# Nanobody mutations against a Parcubacteria nucleotidyltransferase domain protein

The target is a polymerase beta nucleotidyltransferase domain-containing protein from the unclassified Parcubacteria group.

Target sequence: MLNLNKVKPKIEEMAKKYNLNFMVVFGSRISGLVHKKSDVDLAYSAKRPLDYQKEYELICELRRVLNLEPKVEIELVNLDNAPPLLSKEVAFKGKLLAEITPRSFVYFQLYAFKLFVEAKPLFALRDKFIAQNL

Starting nanobody, numbered sequentially along the chain: QVQLQESGGGVVGPGGSLRLACAFSGRTDSISRSAWFRQTPGEERDFVAAIEWKDGSASYGDFVEGRFTITRDNAKNTVNLQMNFLKPEDTADYYCAAKAKHRFGTDYHYWGQGTQVTVSS

Folding the sequences together gives this model.
Amino acid sequence: MLNLNKVKPKIEEMAKKYNLNFMVVFGSRISGLVHKKSDVDLAYSAKRPLDYQKEYELICELRRVLNLEPKVEIELVNLDNAPPLLSKEVAFKGKLLAEITPRSFVYFQLYAFKLFVEAKPLFALRDKFIAQNL
Amino acid sequence: QVQLQESGGGVVGPGGSLRLACAFSGRTDSISRSAWFRQTPGEERDFVAAIEWKDGSASYGDFVEGRFTITRDNAKNTVNLQMNFLKPEDTADYYCAAKAKHRFGTDYHYWGQGTQVTVSS
């Protein structure tokens, strides 16, 4: 089981370094299910899209901070690209690890709820949300 | 599943050029992005270049400085890395990697075995 209290200060430091709004843990680790040996599921929102070099650096740093064994697969989801069902799971079943931009997670939760209710225009609404923060 | 195999590594003098190829086989219709990484013994892998399969847009690591070009050949199911103006610092094992379409994470799910590039003075 992931010890969130021990890792939160380091996650916050990384979130500042990579210009994130927030980072969340979600999936089977949050639900309290018997842990499989496979995946750690994390999600983030960024003030600006990370390029592929920064994405890779972030994942490597997360592996170090979480002290993950080489066999453990980590999934790091960019919420800018997440479909409505995944966004809903993150918003309502996820646990906040770091929040840099004040209220950014609750704003994401509101966006995810709206997107889920309005099913058909889902991808367009997410893109509009990102664009509105220009 | 998807299998990746690198080729084209070798020894070259400073300022020389090499062209690496990554051959894809298996369920290649499930790939959204491919990339090249490099690693020296005892160090973490460095990002070299990536290409989106959907639109061909490419990204490069900062150290590349315009010297490398990543391209995809759809007909041959290959992704190539043209490396020009090679420096001794470019000496490393080069790995091809790929990201699956159905996964929304940023991690790479498929990896090749690597090909050695040596730039010797």

All structures and outcomes here are computed predictions, based on a model's assessment of the interface, and none is measured.

## Glutamate 52 to glutamine, serine 59 to threonine

With these two CDR2 mutations, predicted affinity is lower than for the starting nanobody, which remains the working design. Both original residues rest against target Tyr52, and binder Glu52 also hydrogen-bonds to it. The variant cannot be placed reliably on the target, so its contacts offer no explanation for the cost of such conservative changes.

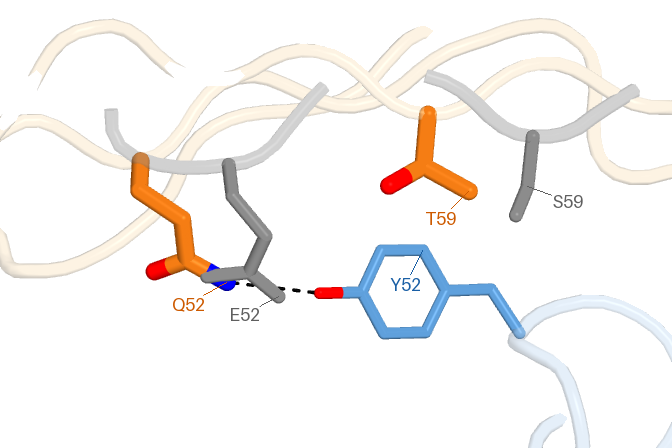
Glutamate 52 to glutamine and serine 59 to threonine beside target Tyr52, with old side chains gray, new ones orange and target residues blue. Here and below, any dashes link polar atoms that lie close in one sampled model; only those that persist from model to model count as bonds in the text.

## Arginine 103 to tyrosine, glycine 105 to arginine

This CDR3 variant is less likely to bind, by the model. Binder Arg103 forms salt bridges with target Glu73 and Glu75, while Gly105 grazes the target strand from Glu75 to Val77. The new binding mode is uncertain, but removing a paired charge and crowding the strand are both plausible costs.

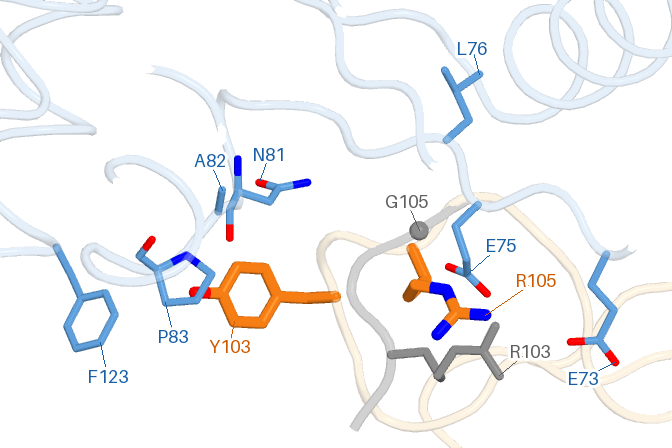
Arginine 103 to tyrosine and glycine 105 to arginine, overlaid on the earlier pose near target Glu73, Glu75 and Leu76.

## Arginine 33 to asparagine, aspartate 107 to phenylalanine

Predicted affinity is much lower for this pair. In the working design, CDR1 Arg33 lies against target Tyr52 and pairs with Glu55, and CDR3 Asp107 touches target Ile59. No dependable complex emerges for the variant. The phenyl ring may be too large for its site, though the two mutations cannot be judged separately.

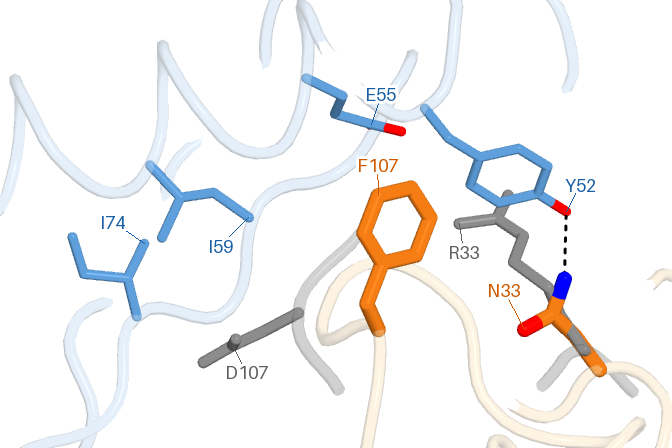
Aspartate 107 to phenylalanine and arginine 33 to asparagine, with target Tyr52, Glu55, Ile59 and Ile74.

## Glycine 105 to proline

By the model, this single CDR3 mutation makes the nanobody far less likely to bind. Glycine only brushes target Glu75, Leu76 and Val77, yet replacing it leaves the docking unresolved. Proline restricts the backbone and lacks an amide hydrogen, so it may prevent the loop from lying along that strand.

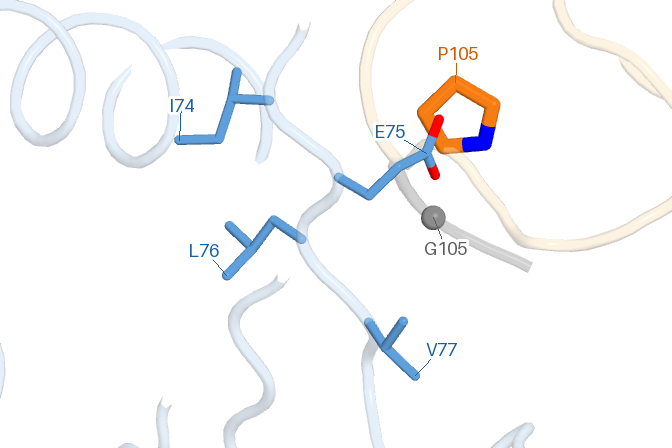
Glycine 105 to proline, superimposed on the earlier pose beside target Ile74 through Val77.

## Arginine 103 to aspartate, histidine 109 to glutamine

These CDR3 mutations give much lower predicted affinity. Binder His109 has only a glancing contact with target Glu75, whereas Arg103 pairs with both Glu73 and Glu75. An aspartate would probably repel those carboxylates, but the variant has no trustworthy geometry to confirm this, and the glutamine may contribute.

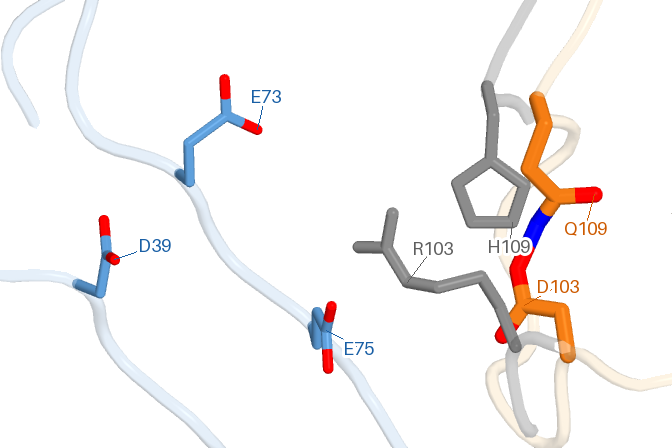
Arginine 103 to aspartate and histidine 109 to glutamine, with target Asp39, Glu73 and Glu75.

## Glycine 105 to serine, threonine 106 to isoleucine

Changing these CDR3 neighbors makes the nanobody more likely to bind, by the model. Where glycine hardly reaches the target, Ser105 sits against Glu75 and hydrogen-bonds to the Leu76 backbone. Binder Ile106 loses threonine's side-chain hydrogen bond to target Leu76 but keeps the bond between their backbones. Its packing extends from target Glu55 alone to Tyr44, Ile59 and Leu76 as well.

A small polar residue seems to suit the strand edge, and a hydrophobic one the largely nonpolar patch beside it. Neither is tested alone, and both enter the working design.

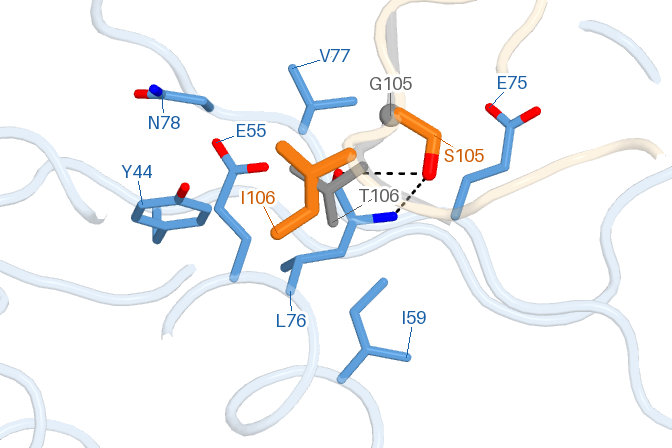
Threonine 106 to isoleucine and glycine 105 to serine among target Tyr44, Glu55, Ile59, Glu75 and Leu76.

## Alanine 50 to leucine, serine 105 to arginine

Against the updated working design, predicted affinity is far lower. CDR2 Ala50 touches target Tyr52, and CDR3 Ser105 bonds to the target Leu76 backbone. Both replacements are considerably larger, so either could crowd its site, although the model finds no convincing arrangement to inspect.

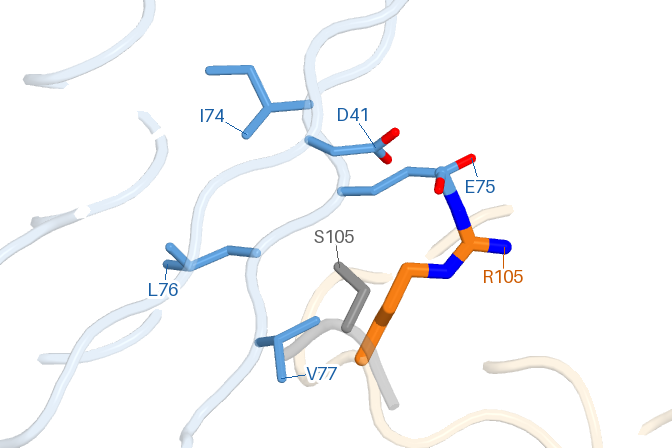
Serine 105 to arginine near target Asp41 and Ile74 through Val77.

## Glutamate 52 to serine, phenylalanine 104 to proline

Predicted affinity is about the same, and neither mutation is kept. In CDR2, Ser52 gives up the hydrogen bond and most of the contact with target Tyr52. In CDR3, Pro104 retains phenylalanine's contact with target Leu86 and exchanges Pro83 for Val77. Framework contacts with target Tyr56 also rearrange. Either both original side chains are dispensable or the effects cancel.

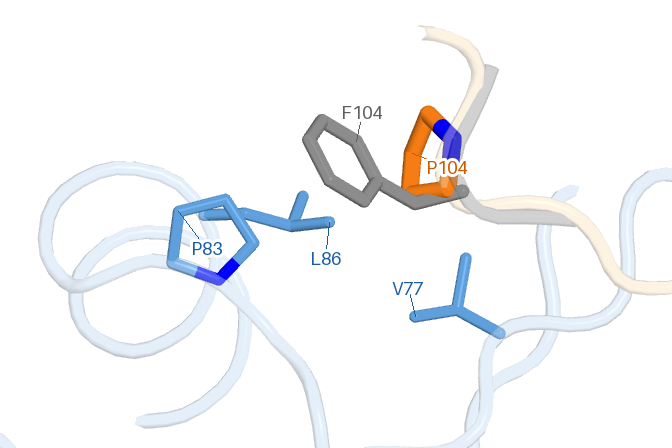
Phenylalanine 104 to proline with target Val77, Pro83 and Leu86.

## Serine 59 to isoleucine, phenylalanine 104 to tryptophan

The model rates this variant far less likely to bind. The new CDR2 isoleucine still touches target Tyr52, and CDR3 Trp104 adds target Asn81 to Pro83 and Leu86. Elsewhere, new hydrogen bonds appear, while binder Glu52 stops packing against target Tyr52 and binder Asp62 loses its backbone bond to Gln53. These exchanges do not explain so large a drop.

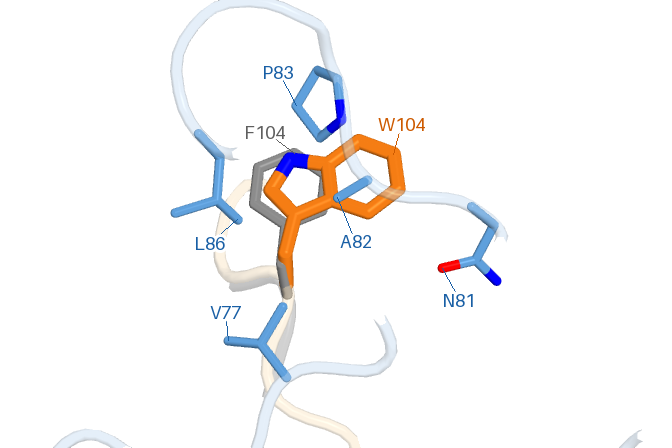
Phenylalanine 104 to tryptophan near target Asn81, Pro83 and Leu86.

## Alanine 50 to methionine, isoleucine 106 to arginine

Here predicted affinity is much lower. Binder Ala50 lies against target Tyr52, and Ile106 sits among target Tyr44, Glu55, Ile59 and Leu76. Methionine may overfill the CDR2 site, while arginine would bring a charge into mostly nonpolar surroundings in CDR3. Both ideas are inferences, since the variant's placement is uncertain.

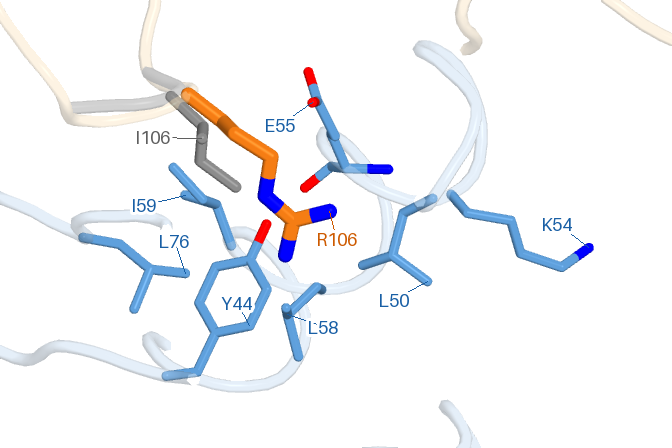
Isoleucine 106 to arginine, overlaid on the earlier pose among target Tyr44, Glu55, Ile59 and Leu76.

## Arginine 33 to valine, phenylalanine 104 to proline

Predicted affinity is higher, and both mutations join the working design. CDR1 Val33 keeps the contact with target Tyr52 but loses arginine's salt bridge to Glu55, which now pairs with binder Lys99. CDR3 Pro104 again meets target Val77 and Leu86. Binder Asp62 gains a hydrogen bond to target Gln53, and binder Ser59 loses contact with Tyr52.

The proline also appears in the earlier neutral pair, which hints that valine matters, perhaps by making room for Lys99. Its partner mutation differs there, however, so the credit stays shared.

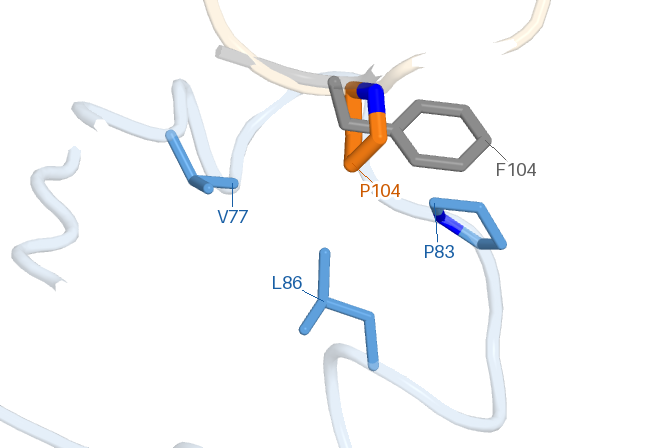
Phenylalanine 104 to proline beside target Val77, Pro83 and Leu86.

## Glutamate 52 to proline

This CDR2 variant is about as likely to bind as the working design, by the model, and is not carried forward. Proline still rests on target Tyr52 without glutamate's hydrogen bond, and binder Asp62 loses its new bond to Gln53. The hydrogen bond to the tyrosine therefore appears to contribute little.

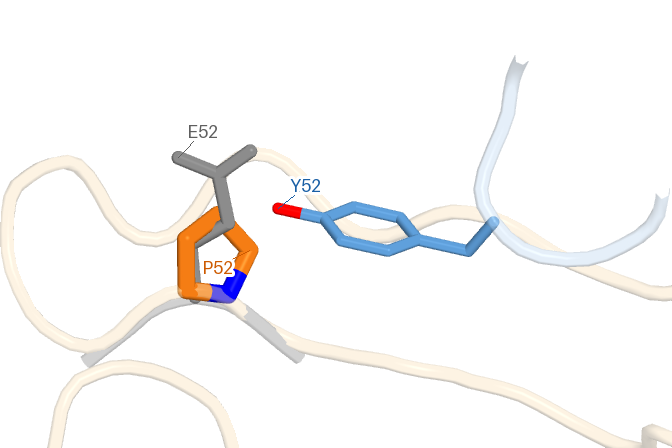
Glutamate 52 to proline next to target Tyr52.

## Lysine 99 to histidine, aspartate 107 to phenylalanine

These CDR3 mutations leave predicted affinity far lower. Binder Lys99 lies against target Tyr52 and supplies the salt bridge to Glu55, a role the shorter, mostly neutral histidine is unlikely to fill. Phenylalanine may again be too bulky near target Ile59. With no reliable complex, either explanation remains open.

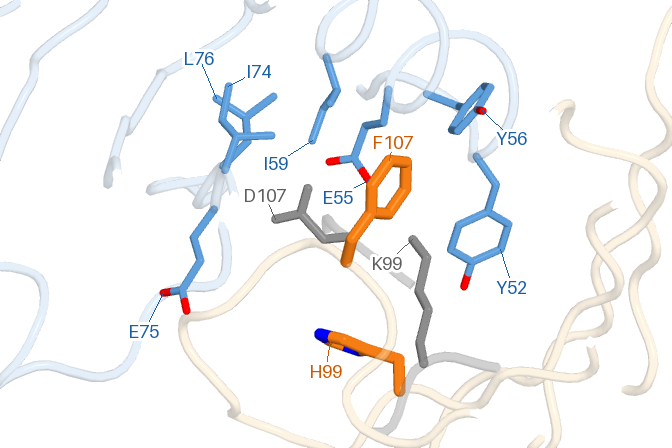
Aspartate 107 to phenylalanine and lysine 99 to histidine, with target Tyr52, Glu55, Ile59 and Ile74 through Leu76.

## Alanine 50 to tyrosine, arginine 103 to asparagine

By the model, this variant is less likely to bind. CDR2 Tyr50 touches target Tyr52 as alanine does, but that target ring loses its packing with binder Phe47 and its hydrogen bond with Glu52. CDR3 Asn103 makes no lasting contact, so the salt bridge to target Glu75 disappears. New backbone hydrogen bonds to target Tyr56 and Asn78 apparently do not compensate.

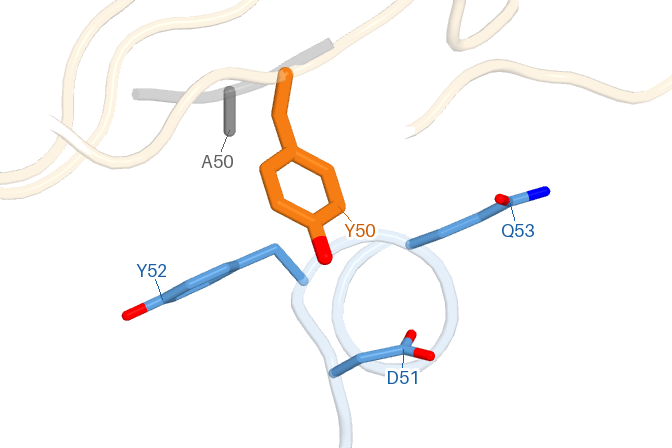
Alanine 50 to tyrosine beside target Asp51, Tyr52 and Gln53.

## Aspartate 107 to asparagine

This single CDR3 mutation gives higher predicted affinity and enters the working design. Aspartate leans on target Ile59, whereas asparagine hydrogen-bonds to the backbone of target Ile74 and Leu76. An amide can donate hydrogen bonds to backbone carbonyls and a carboxylate cannot, which probably explains the gain.

Binder Ser59 also regains contact with target Tyr52. The improvement comes despite binder Ser105 losing its bond to Leu76, Pro104 its contact with Val77, and Asp62 its side-chain bond to Gln53.

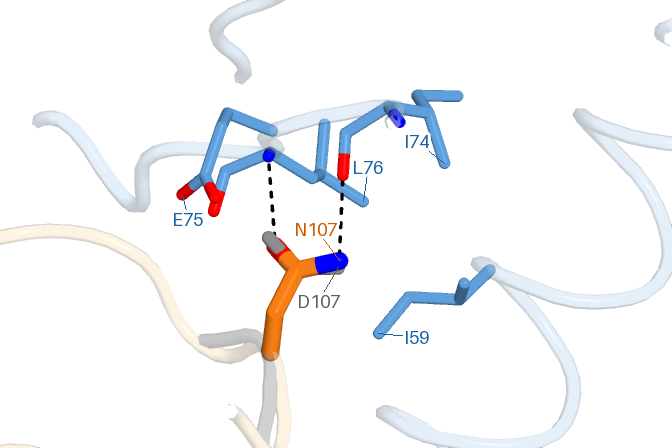
Aspartate 107 to asparagine with target Ile59, Ile74, Glu75 and Leu76.

## The final design

The best design overall combines arginine 33 to valine, phenylalanine 104 to proline, glycine 105 to serine, threonine 106 to isoleucine and aspartate 107 to asparagine. Its predicted affinity is much higher than the starting nanobody's, and its interface is modelled with confidence.

Final sequence: QVQLQESGGGVVGPGGSLRLACAFSGRTDSISVSAWFRQTPGEERDFVAAIEWKDGSASYGDFVEGRFTITRDNAKNTVNLQMNFLKPEDTADYYCAAKAKHRPSINYHYWGQGTQVTVSS

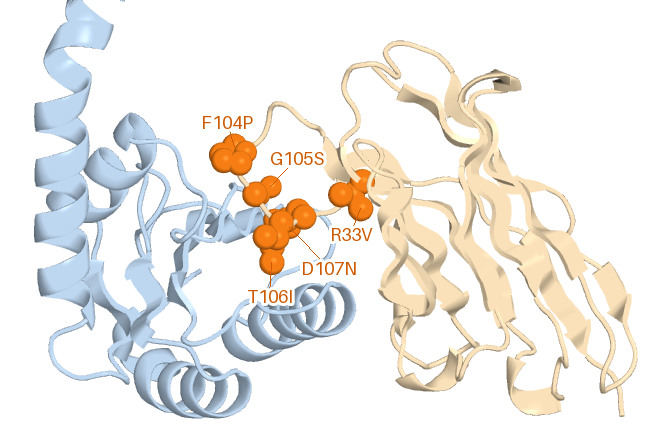
The final complex, with the target pale blue, the binder pale orange and side chains that differ from the start as orange spheres.

## What the predictions favor

Along the target strand from Ile74 to Val77, the predictions favor a closely fitting CDR3. That means a small serine at binder position 105, hydrogen-bonded to target Glu75, a hydrophobic isoleucine at 106 against Ile59 and Leu76, and an amide at 107 for the target backbone. Of these gains, only asparagine's is isolated. Proline at 104 suffices to cover target Leu86.

The target's acidic residues appear to prefer positive partners, with binder Lys99 at Glu55 and Arg103 at Glu75. Around target Tyr52, the favored design has compact residues at binder positions 33, 50 and 59, while position 52 tolerates some change. The framework, never mutated here, completes the interface: Phe37, Arg45 and Trp111 meet target Tyr56, Phe47 and Asp62 meet Gln53, and Glu44 pairs with Arg64.

The clearest thing to avoid is proline at binder position 105. On the less direct evidence of paired mutations, the predictions also disfavor arginine at 105 or 106, phenylalanine at 107, large residues at 50, isoleucine at 59 combined with tryptophan at 104, and loss of the positive charge at 99 or 103.